Mutating a minibinder against Glycomyces MutT

We start with a 64-residue minibinder modelled against the 8-oxo-dGTP pyrophosphatase MutT, a NUDIX-family enzyme from Glycomyces.

Starting design: MTEEEKEKARKEIKKRATKYFAKEKKLVKSVRFVPYSNGFIVELKNGEQYIAYLIKNRIYLFEL

Target: MTDIEAETGAVLRIAARILLLDQHDTVLHIGGNPCMDGVVRWFTPGGGVDPGETIADAASRELLEETGLRVGPEALGRPVGYGVFTGFPEGRLFVQKNWYFFHRTERFTPRLHSDIAYEQKFGFDWLPVDRCGSSDGMVRPGLLVDLVKRLRDGDIPPEPVSIGGSFSPRFVD

In silico complex, binder last:
């Protein structure tokens, strides 16, 4: 057990994300400005798991809130992948484990269902598979792209595949 | 972070990570800043990669 939260005030977060693939082999992304630097980055739909939710519940809720698409947790099934994102916005360490769900849809016009202040301002885009989730796991995006290519081709992993990162640090004094 | 702060942190991380990994008989190849994460990639010559944060004079290394 690490005391990183106590030592640094770090935010440790579990999140669910959805790889939503349309009939054109493109994946829905939401624009955002998470670094507050004016550069729009494209993210798969998703967000933090709330108290009392399963990760599938969170995926279903976030998909509805961020896109308007209603897909129940049973239809989303089990996650297909996971990875860890880290960041240091404004001097506070942020460590987020993303669980990825896969769902096919016919293309639709997404609509934000809730007020998520920074995410609402930048719109939606359907990106080709080889550009998928680059901002979700920016440091090593190729592993997510490889997973999405498998999923596109009907190859559903029997267990969730790691797309990189670790939730626990090593310490160097 | 300013460019000056980034370079100071990069040098400190490189110095201390080099000592740290030497204990495991591993060599640091490079340390570079990653704007998206506001952290530093520490790449080892054996291909292992970590992202590092220097906080309150401690370095936190997350394996990638």
């Amino acid at each position: 057990m690490t005391d990183i939260e106590a030592e640094t005030g770090a935010v440790l977060r579990i999140a669910a994300r959805i790889l939503l693939l349309d009939q054109h082999d493109t994946v829905l992304h939401i624009g955002g400005n998470p670094c507050m630097d004016g550069v729009v980055r494209w993210f798969t739909p998703g967000g933090g798991v709330d108290p009392g939710e399963t990760i599938a519940d969170a995926a279903s809720r976030e998909l509805l809130e961020e896109t308007g698409l209603r897909v129940g947790p049973e239809a989303l099934g089990r996650p297909v992948g996971y990875g860890v994102f880290t960041g240091f916005p404004e001097g506070r360490l942020f460590v987020q484990k993303n669980w990825y769900f896969f769902h096919r849809t016919e293309r639709f016009t997404p609509r934000l269902h809730s007020d998520i202040a920074y995410e609402q301002k930048f719109g939606f885009d359907w990106l080709p598979v080889d550009r998928c989730g680059s901002s979700d796991g920016m440091v090593r995006p190729g592993l997510l792209v490889d997973l999405v290519k498998r999923l596109r081709d009907g190859d559903i992993p029997p267990e969730p595949v790691s797309i990189g990162g670790s939730f626990s640090p090593r310490f160097v004094d | 972070m300013t460019e000056e702060e980034k370079e100071k942190a990069r040098k400190e991380i490189k110095k201390r990570a080099t000592k740290y990994f030497a204990k495991e008989k591993k060599l640091v190849k490079s340390v570079r800043f990653v704007p998206y994460s506001n952290g530093f990639i520490v790449e080892l010559k054996n291909g292992e990669q970590y992202i590092a944060y220097l906080i309150k004079n401690r370095i936190y290394l997350f394996e990638l």

The binder's fourth strand lay along the target's C-terminal stretch, pairing backbone to backbone with Ser166, Arg170 and Val172. Its third strand covered target Thr86, Gly87, Phe88 and Leu93, a loop reached toward target Phe85, and its helix flanked target Arg170.

Every structure and outcome here came from computation, and none was measured in a laboratory. All mutations were in the binder, and each mutant was built on and compared with the baseline, the best design up to that point.

1. We begin with tyrosine 36 to asparagine, isoleucine 59 to phenylalanine and glutamate 63 to phenylalanine. Tyr36 had rested among target Pro34, Cys35, Arg41, Phe43 and Phe85, while the others paired with target Val172 and Ser166. In silico, affinity declined steeply relative to the baseline. The mutant could not be placed reliably, so no contacts explained the loss.

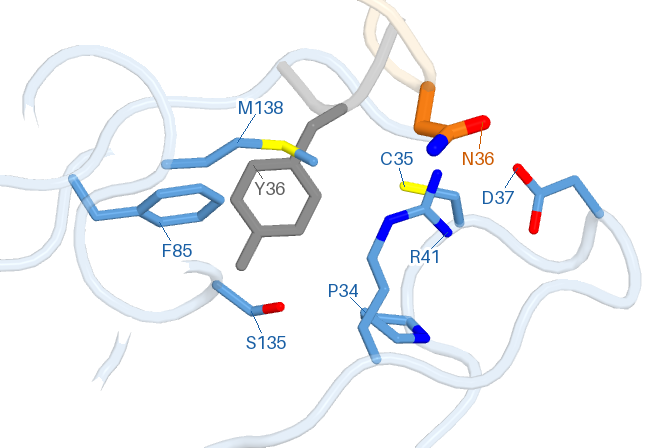
Tyrosine 36 to asparagine is overlaid on the baseline pose near target Pro34, Arg41 and Phe85, with the old side chain gray, the new one orange and target residues blue. The close-ups each come from a single predicted structure, whose polar contacts are dashed; the text goes by what most predictions agree on, which may be fewer bonds.

2. Next, glutamate 24, phenylalanine 62 and glutamate 63 each went to aspartate. Glu24 had formed a salt bridge with target Arg170, Phe62 had nestled against target Thr86, Leu93, Val95 and Pro169, and Glu63 had paired with target Ser166. The computed outcome was negative for binding. Asp63 took over the salt bridge, but Asp62 lost target Thr86, Leu93 and Val95, suggesting that a carboxylate suited this largely nonpolar patch poorly.

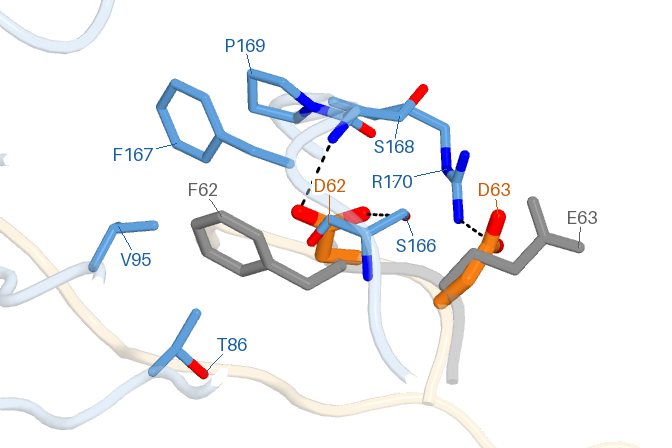
Phenylalanine 62 and glutamate 63, each changed to aspartate, appear with target Val95, Ser166 and Arg170.

3. This mutant took serine 37 to histidine, asparagine 38 to glutamine and isoleucine 59 to valine. Ser37 had hydrogen-bonded to target Thr86 and Phe88, Asn38 had touched target Phe88, and Ile59 had paired with target Val172. The mutations made a better predicted binder, which became the baseline. His37 added contact with target Phe85 and Val139, and Gln38 bonded to the backbone of target Phe88. Their longer reach may have helped, though neither was tested alone.

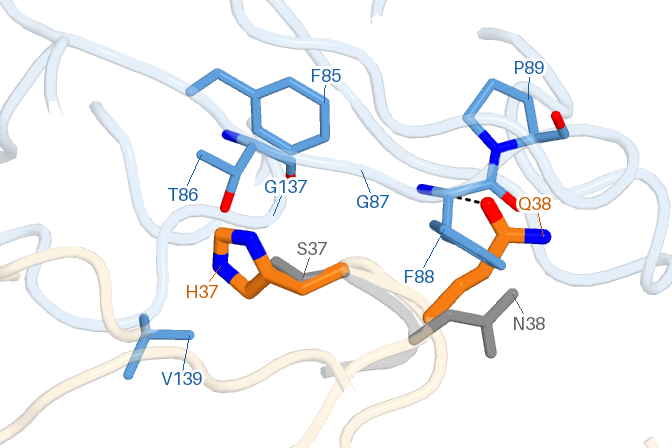
Serine 37 to histidine and asparagine 38 to glutamine appear with target Phe85, Phe88 and Val139.

4. Then came tyrosine 20 to alanine and tyrosine 53 to tryptophan. Tyr20 had leaned on target Arg170 and Val172, and Tyr53 had hydrogen-bonded to target Thr86 and Gly87. In silico, the pair was expected to lower affinity greatly. Ala20 kept only target Val172. Trp53 kept its neighbours but lost the hydrogen bonds, probably for want of the tyrosine hydroxyl.

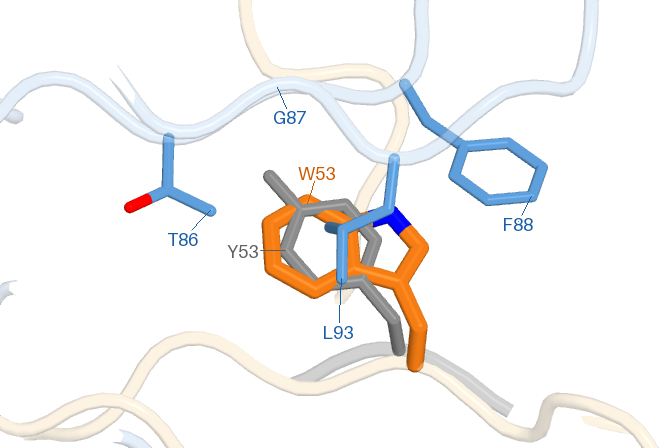
Tyrosine 53 to tryptophan is shown against target Thr86, Gly87, Phe88 and Leu93.

5. Consider tyrosine 50 to leucine with phenylalanine 62 to tryptophan. Tyr50 had hydrogen-bonded to target Arg170, and Phe62 had occupied the patch around target Leu93 and Val95. When we introduced both, we saw looser predicted binding. Leu50 hardly reached target Arg170, while Trp62 stayed in the patch and bonded to the backbone of target Phe167. Either the lost bond or the bulkier ring could have been responsible.

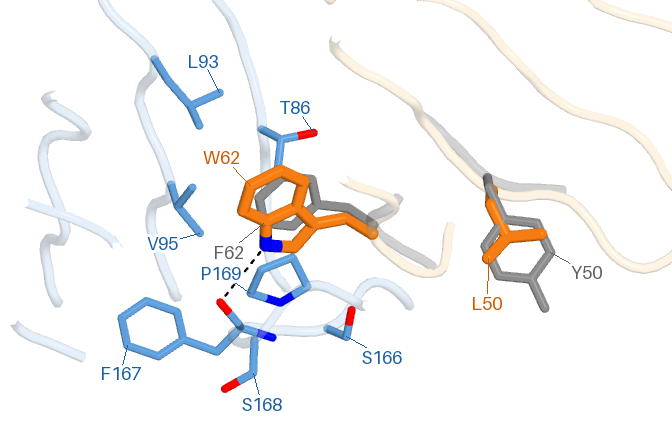
Phenylalanine 62 to tryptophan and tyrosine 50 to leucine appear with target Leu93, Val95 and Phe167.

6. Tyrosine 20 to isoleucine came with tyrosine 36 to histidine. Tyr20 had touched target Arg170 and Val172, and Tyr36 had met target Cys35, Arg41, Phe85, Asp136 and Gly137. In the modelled complex, this was an affinity-enhancing change, and both mutations were kept. Ile20 held target Val172, while His36 traded target Cys35 and Arg41 for Met138. Perhaps the smaller ring fitted that target loop more easily.

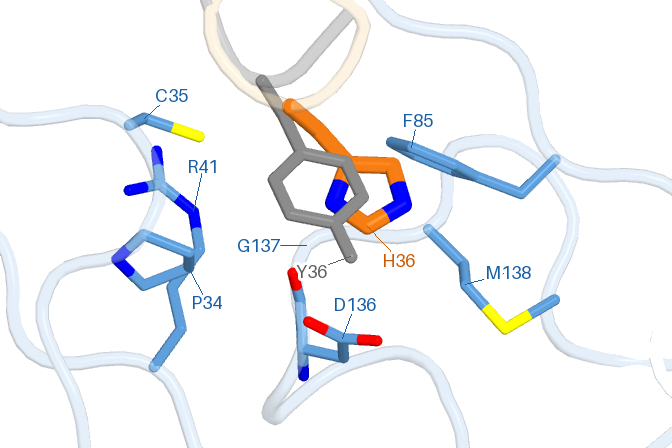
Tyrosine 36 to histidine is shown beside target Phe85, Asp136, Gly137 and Met138.

7. Next were arginine 58 to glutamine and glutamate 63 to aspartate. Arg58 had made salt bridges with target Glu7 and Asp173, and Glu63 had paired with target Ser166. In silico, affinity fell below the baseline's. Asp63 stayed beside target Ser166 and Gln58 hydrogen-bonded to target Asp173, but the salt bridges vanished. That acidic pair likely preferred a positive partner.

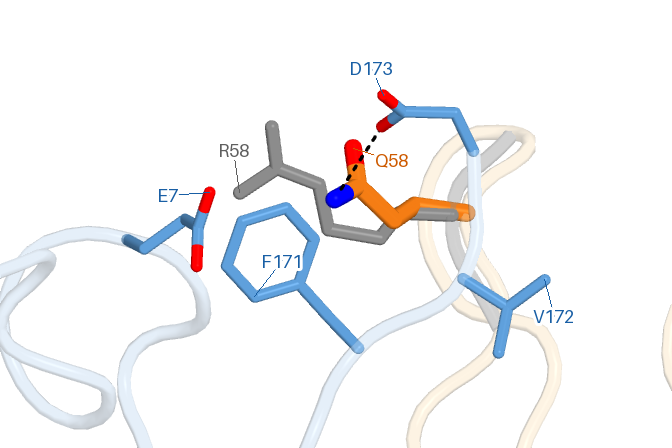
Arginine 58 to glutamine appears with target Glu7, Phe171 and Asp173.

8. Valine 59 to histidine accompanied phenylalanine 62 to tryptophan. Val59 had paired with target Val172, and Phe62 had touched target Ile4, Leu93, Val95 and Pro169. Against the baseline, the computed result was unfavorable for binding. His59 paired with target Asp173 instead, and the binder's helix contacts shifted, suggesting a displaced target tail. Trp62 kept its neighbours, leaving its share uncertain.

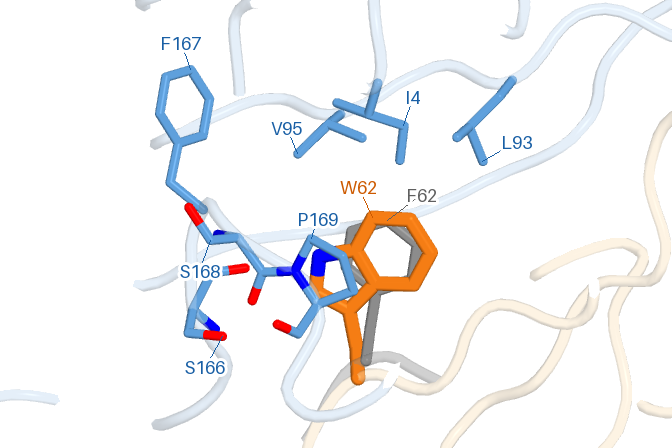
Phenylalanine 62 to tryptophan is shown among target Ile4, Leu93, Val95 and Pro169.

9. Here isoleucine 55 went to threonine and lysine 56 to arginine. Ile55 had sat against target Thr8, Phe88 and Leu93, and Lys56 had bonded to the backbone of target Glu7. Together they made a much poorer predicted binder. Arg56 preserved that bond, but Thr55 lost target Leu93, plausibly being too small and polar for the spot.

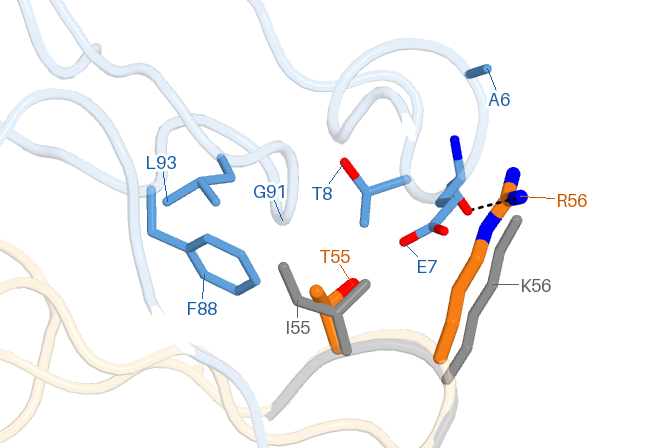
Isoleucine 55 to threonine and lysine 56 to arginine appear with target Glu7, Thr8, Phe88 and Leu93.

10. Now take tyrosine 53 to phenylalanine and isoleucine 55 to tryptophan. Both old residues had touched target Phe88 and Leu93, with Tyr53 also bonding to target Thr86 and Gly87. By computation, these mutations stood to lower affinity sharply. Trp55 reached more of the target, but Phe53 made no hydrogen bonds. The missing hydroxyl was again a suspect, as was crowding by the tryptophan.

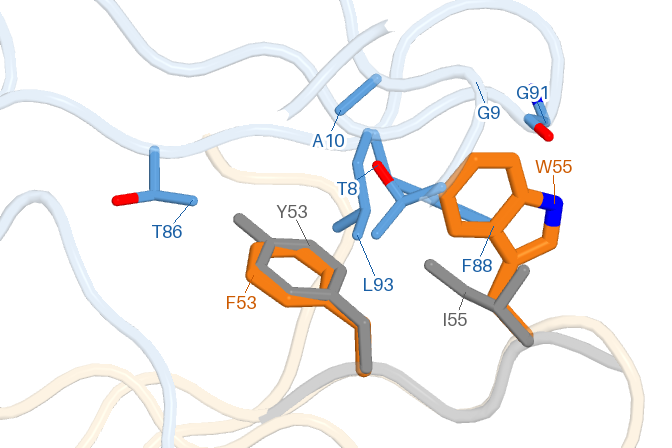
Isoleucine 55 to tryptophan and tyrosine 53 to phenylalanine appear with target Thr8, Thr86, Phe88 and Leu93.

11. This mutant combined tyrosine 53 to leucine, leucine 61 to isoleucine and leucine 64 to glutamine. The originals had engaged the target around Thr86, Arg170 and Val139, respectively. On introducing them, we saw far looser predicted binding. No dependable arrangement emerged, though losing both ring and hydroxyl at binder position 53 was a plausible cause.

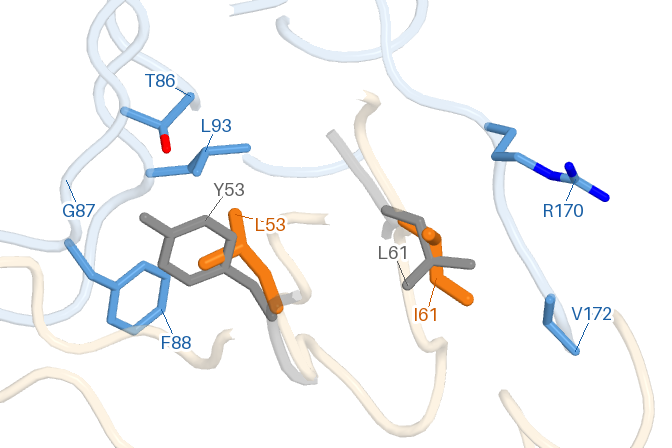
Tyrosine 53 to leucine and leucine 61 to isoleucine are overlaid on the baseline pose near target Thr86, Phe88 and Arg170.

12. Then arginine 58 went to histidine, tyrosine 60 to glutamate and glutamate 63 to tyrosine. Arg58 and Tyr60 had both bonded to target Glu7, Tyr60 also touching target Ile4, Thr8, Pro169 and Phe171, while Glu63 had paired with target Ser166. For the modelled complex, this was a strongly affinity-reducing change. The binder's position was unresolved, so repulsion between Glu60 and target Glu7 remained a guess.

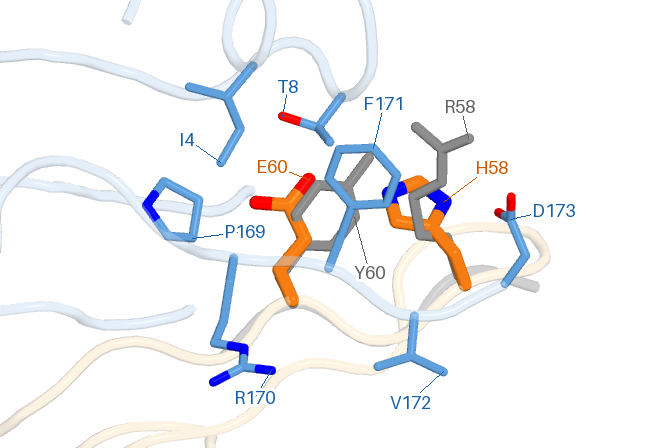
Tyrosine 60 to glutamate and arginine 58 to histidine are overlaid on the baseline pose near target Ile4, Phe171 and Asp173.

13. Glutamate 24 to lysine joined proline 35 to lysine and tyrosine 60 to threonine. Glu24 had bridged to target Arg170, Pro35 had grazed target Arg41, and Tyr60 had spanned the target's two terminal segments. In silico, affinity declined from the baseline. Lys35 gained a backbone bond to target Arg41, but Lys24 lost the salt bridge and Thr60 retained only target Pro169. Those losses probably outweighed the gain.

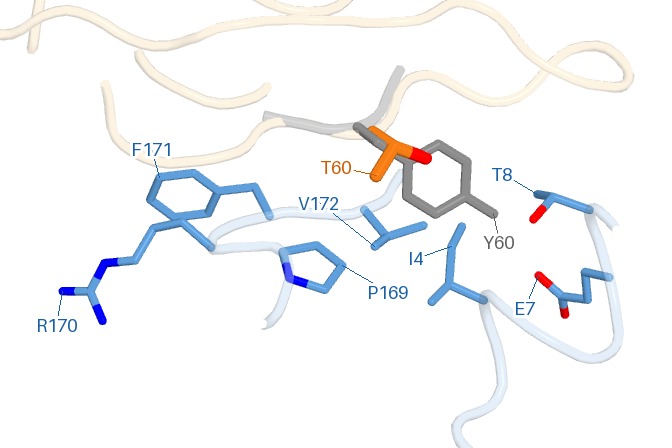
Tyrosine 60 to threonine is shown with target Ile4, Glu7, Pro169 and Phe171.

14. Next came lysine 56 to tyrosine and leucine 64 to glutamine. Lys56 had bonded to the backbone of target Glu7, and Leu64 had touched target Val139. The computed outcome was positive for binding, and this became the baseline. Tyr56 lay against target Thr8, Gln64 kept target Val139, and binder His36 gained target Arg41 and Phe43. The new ring contact or the resettled loop may have contributed.

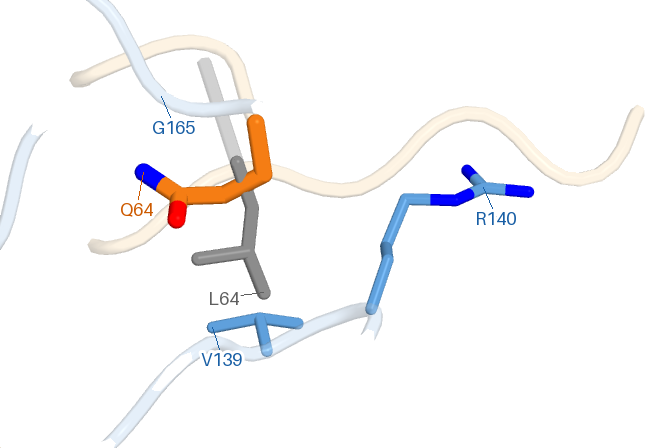
Leucine 64 to glutamine appears near target Val139, Arg140 and Gly165.

15. We turn to tyrosine 53 to valine, tyrosine 60 to valine and leucine 61 to aspartate. The tyrosines had hydrogen-bonded to target Thr86 and Glu7, respectively, and Leu61 had paired with target Arg170. Relative to the baseline, this made a far weaker predicted binder. It found no trustworthy placement, perhaps because two broadly contacting rings disappeared together.

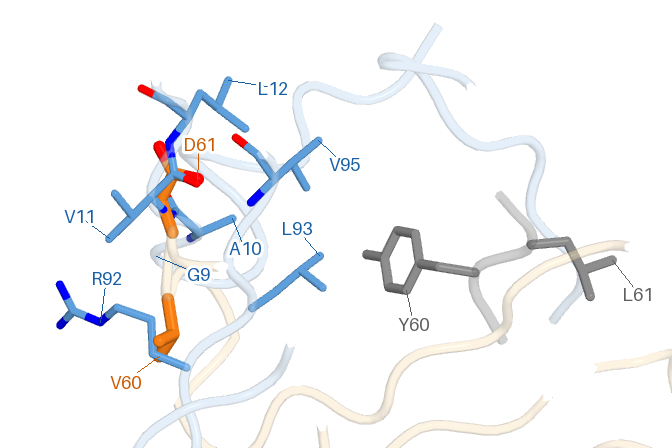
Tyrosine 60 to valine and leucine 61 to aspartate are overlaid on the baseline pose, with target Ala10, Val11, Leu93 and Val95 drawn.

16. Proline 35 to tryptophan was paired with glutamine 64 to tyrosine. Pro35 had only brushed target Cys35 and Arg41, while Gln64 had rested on target Val139. In silico, the mutations were expected to cut affinity severely. Neither ring found a firm contact, Tyr64 left target Val139, and binder His36 lost target Arg41 and Phe43. The bulk apparently disturbed contacts without replacing them.

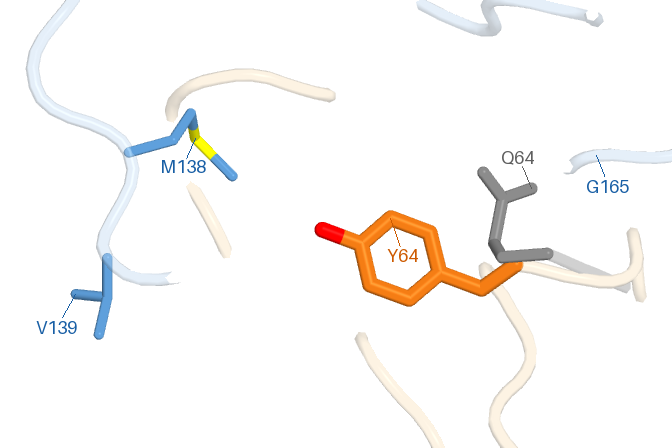
Glutamine 64 to tyrosine is shown with target Met138, Val139 and Gly165.

17. Here histidine 37 went to threonine and isoleucine 55 to methionine. His37 had touched target Phe85 and Val139 and bonded to the target backbone at Thr86 and Gly137; Ile55 had met target Thr8, Phe88 and Leu93. With both introduced, we saw much looser modelled binding. Met55 kept its neighbours, but Thr37 scarcely engaged, and binder Tyr53 lost its bonds to the target backbone. The histidine may have steadied that whole network.

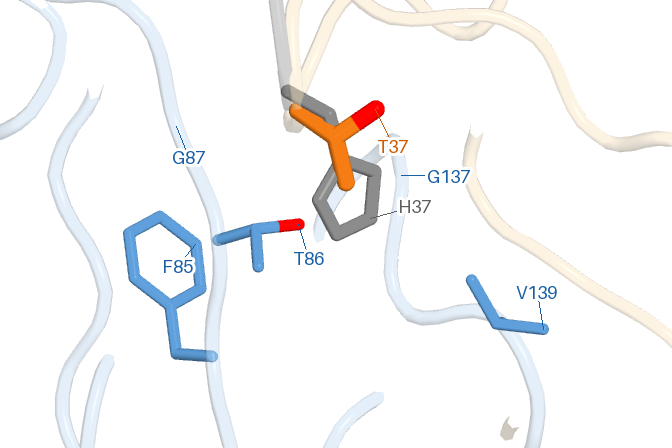
Histidine 37 to threonine appears beside target Phe85, Thr86, Gly137 and Val139.

18. This mutant carried histidine 36 to methionine, glutamine 49 to glutamate and isoleucine 51 to methionine. His36 had contacted target Arg41, Phe43, Phe85 and Gly137, and the others had touched target Val139. In the predicted complex, the change was affinity-enhancing, and all three were kept. Met36 additionally reached target Pro34 and Cys35, while Glu49 and Met51 made only glancing contact. A flexible nonpolar chain may have suited that pocket, although its effect was not isolated.

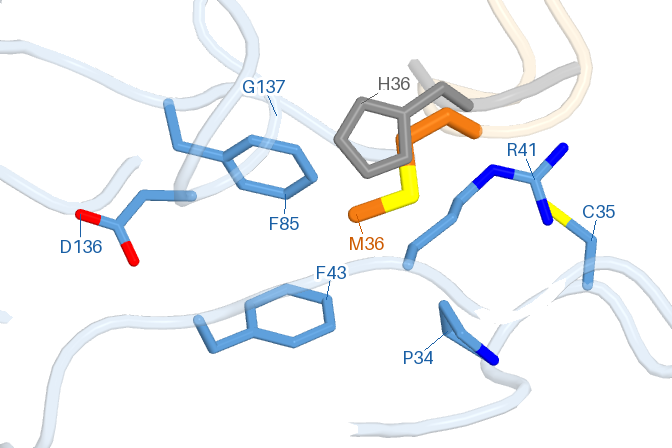
Histidine 36 to methionine is shown among target Pro34, Cys35, Arg41, Phe43 and Phe85.

That mutant was the best design overall, with a confidently modelled interface and far better predicted binding than the start. It carried forward Ile20, Met36, His37, Gln38, Glu49, Met51, Tyr56, Val59 and Gln64.

Final design: MTEEEKEKARKEIKKRATKIFAKEKKLVKSVRFVPMHQGFIVELKNGEEYMAYLIYNRVYLFEQ

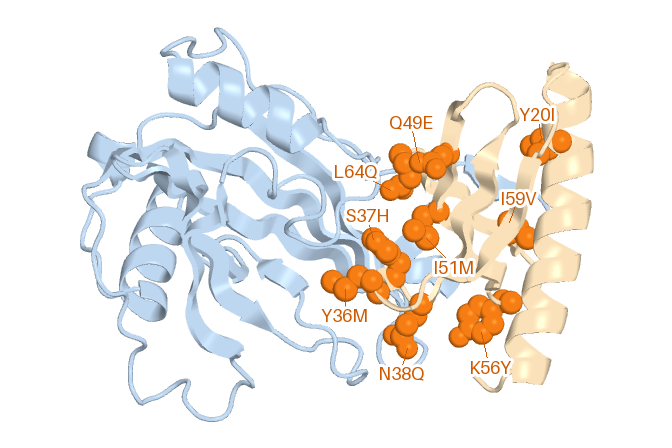
The whole final complex shows the target in pale blue and the binder in pale orange, with side chains that differ from the start as orange spheres.

So what did this target want? Mutations always came in groups, so each preference is an inference. The predictions favored a strand pairing with the target's tail through binder positions 59, 61 and 63. Along it, they favored a positive charge at 58 for target Glu7 and Asp173, tyrosine at 60 between the target's terminal segments, and phenylalanine at 62 against target Leu93 and Val95. Nearby, they favored binder Tyr53, offering both ring and hydroxyl at target Thr86 and Gly87, alongside a compact hydrophobic Ile55. In the binder's loop, they favored methionine at 36 and histidine at 37, both against target Phe85.

The predictions argued against replacing binder Tyr53 even with another aromatic, shrinking Tyr60, removing the charge of Arg58, or putting aspartate or tryptophan at 62. They also disfavored adding large rings together at binder positions 35 and 64. The designs they preferred kept the central aromatic residues intact and adjusted the loops and edges around them.